Mutating a nanobody against an archaeal cofactor biosynthesis protein

Target, the dinitrogenase iron-molybdenum cofactor biosynthesis protein from Archaea: MKKIAFPVNDQKGIDGTISGHFGAAKYFFLVDVDEQSRDVKDQSFIDNPPHSLGGCMMPVRLLAENGANMLVVGGIGMRPLMGFRQAGITVMHNSNPDVTIGALVKDLDKLPIIDQSTCGGH

Starting nanobody, numbered sequentially along its chain: EVQLVESGGGLVQPGGSLRLSCAASGVTLSPLAMGWFRQAPGKGREFVATHVRLKNGSRTNYADSVKGRFTISRDNAGNSVYLQMNSLRAEDTAVYYCLFLIFDPDDPDNLPPYWGQGTQVTVSS

Structure prediction before any mutation:
């Protein structure tokens, strides 16, 4: 079972699109996916409380404590990216702002991982 | 002050086992996460495993390369974390670092990582 987080500004669920700013999103939409069948097993929202003055590390705590394994973003700063990786949360990049969350879930394994240490063996 | 000390590394043949330990001192708050990273010479620090505190229970996460071979665990007090490494391979050779993530209650935007100094694991015939 994988729990995948999507930053959102509404509660349209799988029919919605992700916010371009993960840290400023109003909510995180959490989707539970069976790793073998790839079926969606559960869906929920958590509030992303307003952060003072550009704070972006509270989402790391919030998503980790709510059991997220993965996060899909349009963009992310270095500080929260490092925090997510250190908490064992894989951060994935979605370059298409018009794709629905439902479509992202179906094609999750095709999203590139955001990784600043791209190994010297490329 | 938080201090982490790893132990249990060493030289082992392929297929062998090791158990790493990480003892923490100076921890006054429950860690959000405790984990293991590793670094081979000339490479970046690679995720191995984490144990994450949830609102209701806990979760372990593993890198795909170690899943089914490595097991992360903690003691009941939460001041020690362990990595049981079975079926070791040459590619597991690295310095293994313990990590604690401890939320700073005085700065809500601060989640500093605490690292140990590392313990060497060498898998060689």
């Amino acid at each position: 079972m994988k729990k995948i987080a999507f930053p959102v500004n509404d509660q349209k669920g799988i029919d919605g699109t992700i916010s371009g700013h993960f840290g400023a999103a109003k909510y995180f939409f959490l989707v539970d996916v069976d790793e073998q069948s790839r079926d969606v097993k559960d869906q929920s929202f958590i509030d992303n409380p307003p952060h003072s003055l550009g704070g972006c590390m509270m989402p790391v705590r919030l998503l980790a404590e709510n059991g997220a394994n993965m996060l899909v973003v349009g963009g992310i700063g270095m500080r929260p990216l490092m925090g997510f990786r250190q908490a064992g949360i894989t951060v994935m990049h979605n370059s298409n702002p018009d794709v629905t969350i439902g479509a992202l879930v179906k094609d999750l394994d095709k999203l590139p991982i955001i990784d600043q240490s791209t190994c010297g063996g490329h | 002050e938080v201090q982490l000390v790893e132990s249990g590394g060493g030289l082992v043949q392929p297929g062998g086992s090791l158990r790493l330990s990480c003892a923490a001192s100076g921890v006054t708050l429950s860690p959000l996460a405790m984990g293991w990273f590793r670094q081979a010479p000339g490479k970046g620090r690679e995720f191995v495993a984490t144990h994450v505190r949830l609102k209701n229970g806990s979760r372990t996460n593993y890198a795909d390369s170690v899943k089914g071979r490595f097991t992360i665990s903690r003691d009941n007090a939460g001041n020690s974390v362990y990595l049981q490494m079975n079926s070791l391979r040459a590619e597991d050779t690295a310095v293994y670092y313990c990590l604690f993530l401890i939320f700073d209650p005085d700065d809500p935007d601060n989640l500093p990582p605490y690292w140990g100094q590392g313990t060497q694991v060498t898998v060689s015939s």

All structures and binding changes here are computed, not measured.

Problem: The starting nanobody is the first reference. Its R53 forms a salt bridge with target E65, R59 hydrogen-bonds to target G67 and N69, and D109 pairs with target R79 and the C56 and M57 backbone. What do R53H, R59Y and D109L do?

Solution: The modelled interaction gets much weaker, with no reliable placement on the target. Losing these charged side chains probably removes polar anchors.

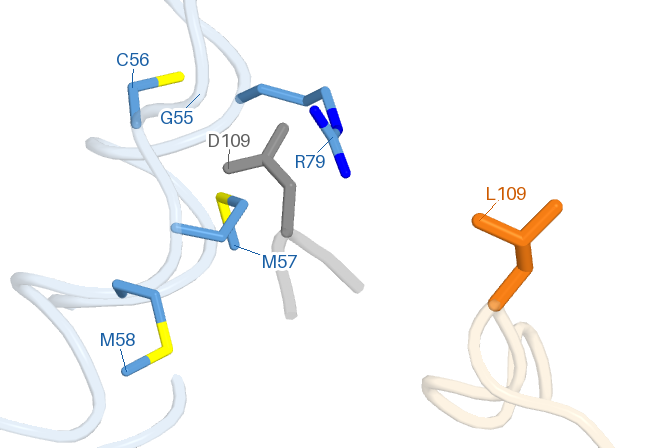
D109L is overlaid on the reference pose near target C56, M57 and R79, with the old side chain gray, the new orange and the target blue. In every panel, a dashed line is a polar contact in that particular model; the text follows the consensus of the predictions, so the two can differ.

Problem: Binder L32 rests against target R61, A64 and E65, while D109 holds the same polar partners. How do L32I and D109Y fare?

Solution: By the model, this mutant is far less likely to bind, and its pose is uncertain. Tyrosine cannot reproduce aspartate's salt bridge, though isoleucine may also contribute.

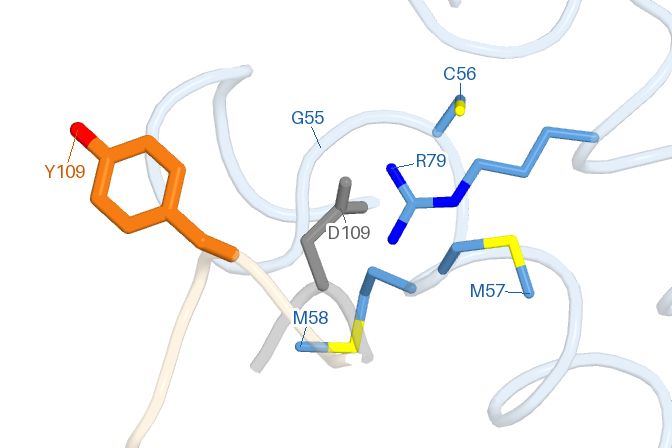
D109Y appears beside target C56, M57 and R79.

Problem: Binder L99 and P113, both in CDR3, touch target Q86. What follows from L99F and P113L?

Solution: The modelled interaction gets much stronger, and this mutant becomes the reference. F99 stays on target Q86, L113 and binder F37 reach target M82, and binder T50 gains a hydrogen bond to the Q86 backbone. Some contacts elsewhere disappear, but together the larger nonpolar side chains seem to cover this helix better.

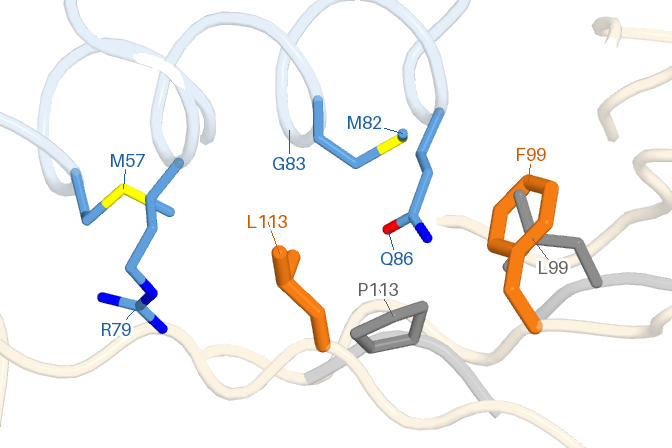
P113L and L99F are shown with target M82 and Q86.

Problem: Binder R59 now hydrogen-bonds to the backbone of target G67, A68 and A87, P108 grazes target M58, and D109 hydrogen-bonds to target S52. What about R59F, P108V and D109N?

Solution: Predicted binding falls sharply, leaving no dependable pose. Phenylalanine's inability to supply arginine's hydrogen bonds is one plausible cause.

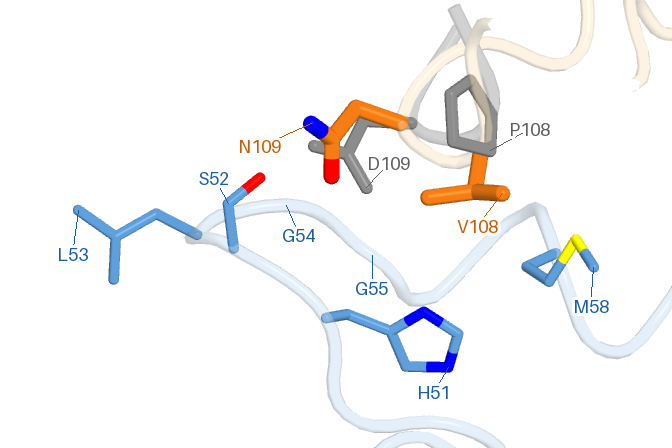
D109N and P108V are overlaid on the reference pose near target S52 and M58.

Problem: Binder F99 and L101 lie against target Q86, and P108 skims target M58. What happens with F99N, L101Q and P108V?

Solution: The model finds binding much less likely and cannot settle on an arrangement. Polar amides probably replace the nonpolar cover around Q86 poorly.

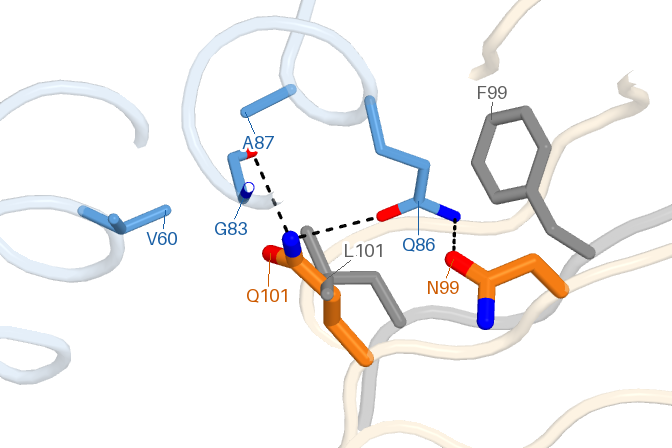
L101Q and F99N appear with target G83, Q86 and A87.

Problem: Binder L32 contacts target R61, A64 and E65, and L101 contacts target Q86. How does the interface respond to L32Q and L101R?

Solution: The modelled interaction gets weaker. Q32 retains only R61, while R101 hydrogen-bonds to Q86 but sits near target R79. Reduced packing and repulsion between positive charges may outweigh the new bond.

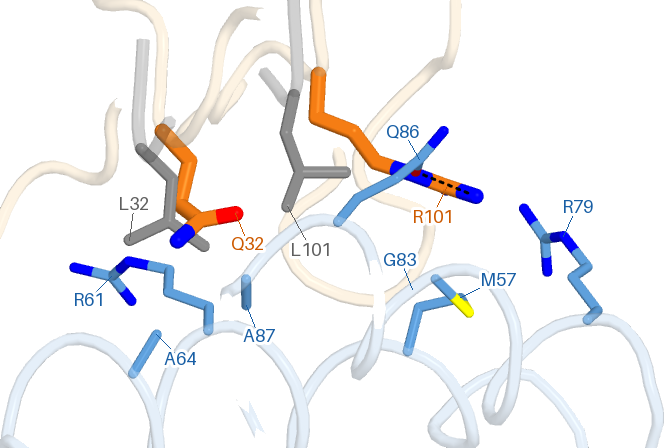
L101R and L32Q are drawn with target R61, R79 and Q86.

Problem: With the same leucines on target R61, A64, E65 and Q86, what do L32P and L101V do?

Solution: Binding becomes far less likely by the model, and no trustworthy pose emerges. Proline may distort CDR1, and valine may be too short to reach Q86.

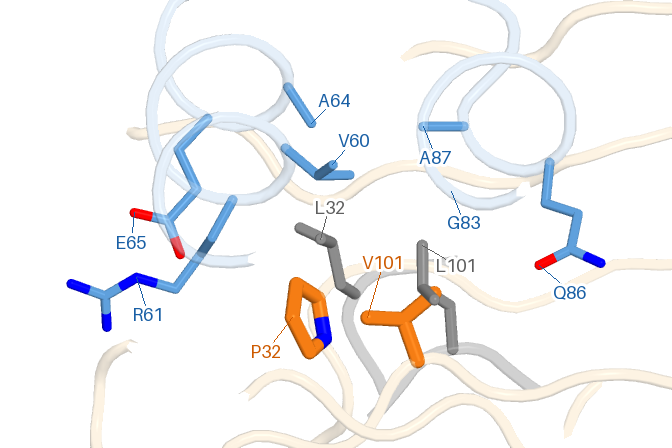
L32P and L101V appear near target R61, A64, E65 and Q86.

Problem: Binder T50 hydrogen-bonds to the backbone of target Q86, and P108 lightly brushes target M58. What comes of T50D and P108T?

Solution: The predicted interaction is much weaker, its geometry unresolved. Aspartate might be unwelcome beside backbone carbonyl oxygens, although its effect is not isolated.

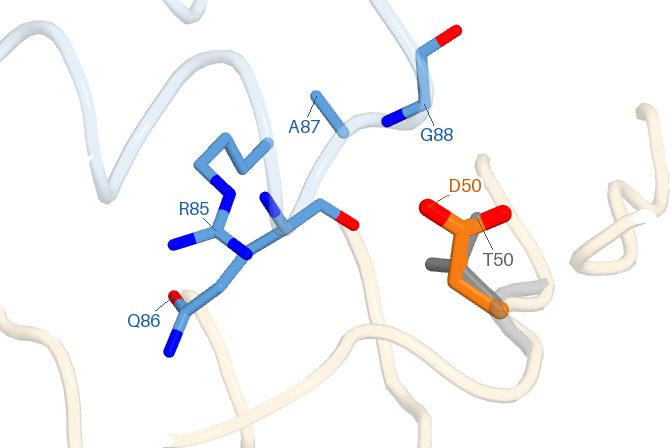
T50D is overlaid on the reference pose near target Q86 and A87.

Problem: Binder K55 hydrogen-bonds to target E65 and N66, F103 leans on target R61, and L113 touches target M82. What results from K55L, F103V and L113F?

Solution: The modelled interaction gets stronger, so all three mutations pass into the reference. F113 spreads across target M57, R79, M82, G83 and Q86. V103 touches target M57 and R61 and hydrogen-bonds to R61 through its own backbone. L55 keeps the backbone bond to E65 but loses N66. The aromatic ring's broad reach is a likely contributor, though the mutations are not tested separately.

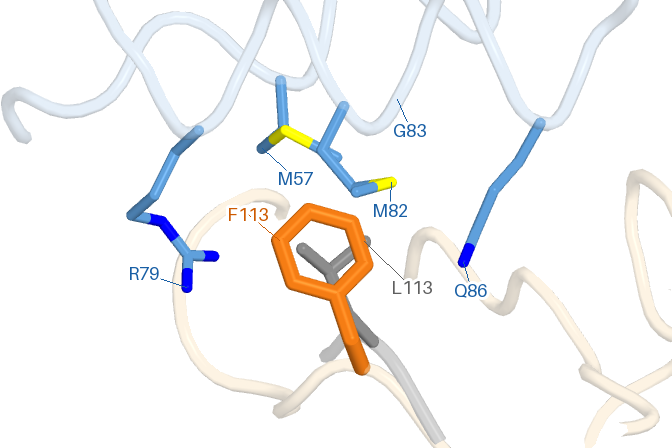
L113F is shown among target M57, R79, M82, G83 and Q86.

Problem: Binder L54 hardly meets target A64, E65 and G67, L101 sits on target G83 and Q86, and the L111 backbone hydrogen-bonds to target R79. How do L54F, L101I and L111I fare?

Solution: By the model, this mutant is much less likely to bind and has no credible pose. The isoleucines' branching near the backbone or phenylalanine's bulk might interfere, but no contacts are available to explain it.

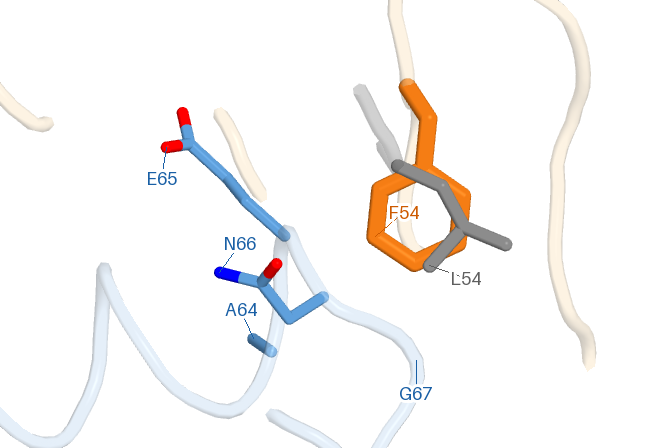
L54F is overlaid on the reference pose near target A64, E65 and G67.

Problem: Binder L55 contacts target E65, F99 meets target Q86, and F113 spans target M57 and the helix around M82. What do L55K, F99L and F113S bring?

Solution: The modelled interaction weakens greatly. K55 regains target N66 and L99 still touches Q86, but S113 offers only a hydrogen bond to Q86. Binder F37 also loses M82, and binder T50 its Q86 bond. Removing the aromatic rings probably loosens this patch.

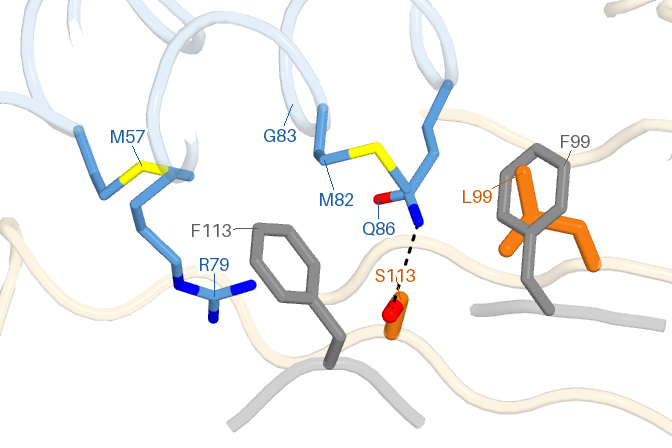
F113S and F99L appear with target M57, M82 and Q86.

Problem: Binder L55 lies along target E65, and L101 rests on target G83 and Q86. What is the effect of L55D and L101F?

Solution: Predicted binding is far weaker, with no convincing placement. Aspartate could repel E65, and phenylalanine could crowd the helix at G83.

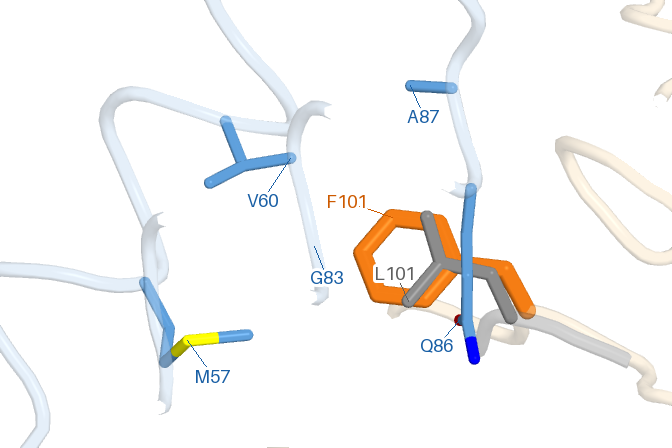
L101F is drawn beside target G83, Q86 and A87.

Problem: Binder L55 shares a backbone hydrogen bond with target E65, and R59 bonds to the backbone of target G67, A68 and A87. What changes with L55N and R59Y?

Solution: The mutant is less likely to bind, by the model. N55 preserves the E65 contacts, whereas Y59 merely grazes target N69, A87 and G88. The lost arginine hydrogen bonds are the likelier cause.

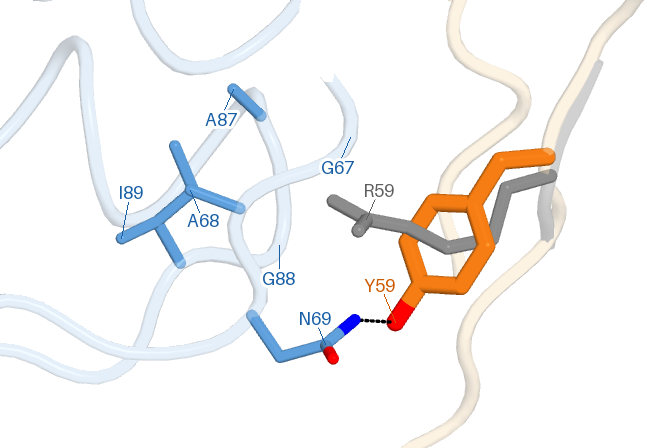
R59Y is shown with target G67, A68, N69 and A87.

Problem: Binder L32 covers target V60, R61, A64 and E65, V103 touches target M57 and R61, and P105 meets target M58 and R61. What about L32E, V103S and P105M?

Solution: The modelled interaction gets far weaker, and the pose is undetermined. Glutamate may repel E65, serine offers less nonpolar surface, and replacing proline may loosen CDR3.

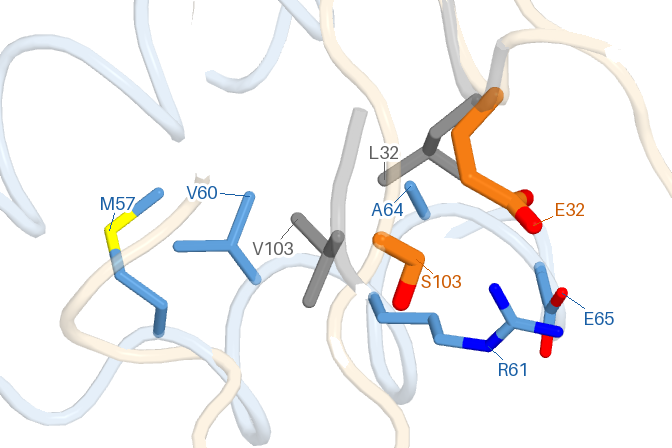
L32E and V103S are overlaid on the reference pose near target M57, R61 and E65.

Problem: Binder R53 forms a salt bridge with target E65 while close to the like-charged target R61, and P105 contacts target M58 and R61. How do R53L and P105Q turn out?

Solution: The model makes binding much less likely. L53 scarcely reaches target A64 and E65, Q105 has no lasting contact, and binder L32 loses E65. The salt bridge and proline packing together seem worth more than any relief from repulsion.

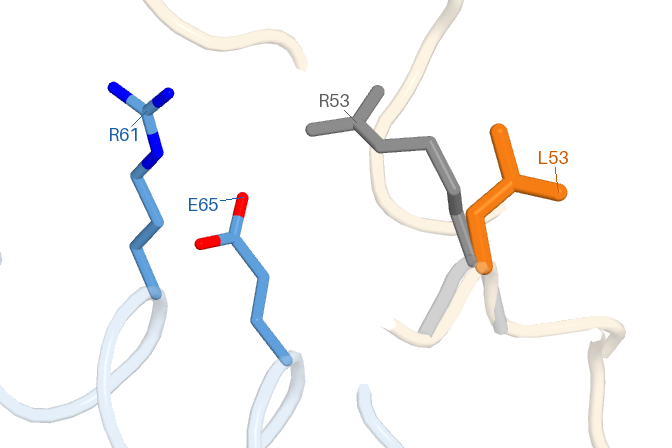
R53L appears beside target R61 and E65.

Problem: Binder R53 pairs with target E65, L54 skims target A64, E65 and G67, and P108 rests on target M58. What follows from R53I, L54Y and P108S?

Solution: The modelled interaction gets much weaker. Y54 settles against E65, but I53 has no consistent partner and S108 only brushes target G54. Binder R59 also loses its G67 bond. The missing salt bridge is again a plausible cause, alongside lost proline packing.

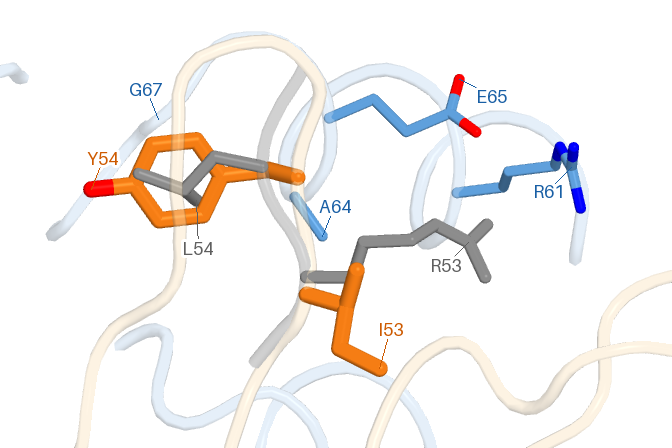
L54Y and R53I are shown with target R61, A64, E65 and G67.

The best design carries K55L, L99F, F103V and P113F, and is predicted to bind far more strongly than the start: EVQLVESGGGLVQPGGSLRLSCAASGVTLSPLAMGWFRQAPGKGREFVATHVRLLNGSRTNYADSVKGRFTISRDNAGNSVYLQMNSLRAEDTAVYYCFFLIVDPDDPDNLPFYWGQGTQVTVSS

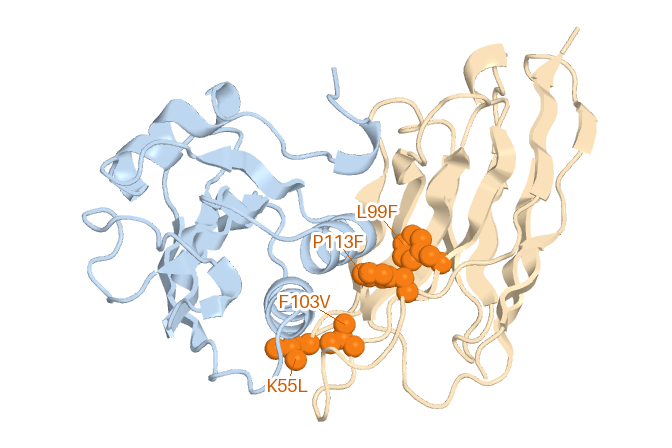
The final complex shows the target in pale blue and the binder in pale orange, with side chains that differ from the start as orange spheres.

The predictions favor nonpolar cover over target M57 and the helix from R79 to A87, with aromatic rings at binder positions 99 and 113 and leucine at 101. Around target M58, R61 and A64, they favor the binder's modest nonpolar L32, V103, P105 and P108. They also favor keeping the binder's polar anchors: R53 for target E65, R59 for the target backbone at G67, A68 and A87, and D109 for that at C56 and M57. Binder position 55 holds E65 through its backbone, with leucine in the best design.

The changes to avoid appear to be removing those anchors, making the packing positions polar, reshaping L101, or adding like charges near target E65 or R79. Every mutant combines mutations, so these preferences for individual positions remain inferences.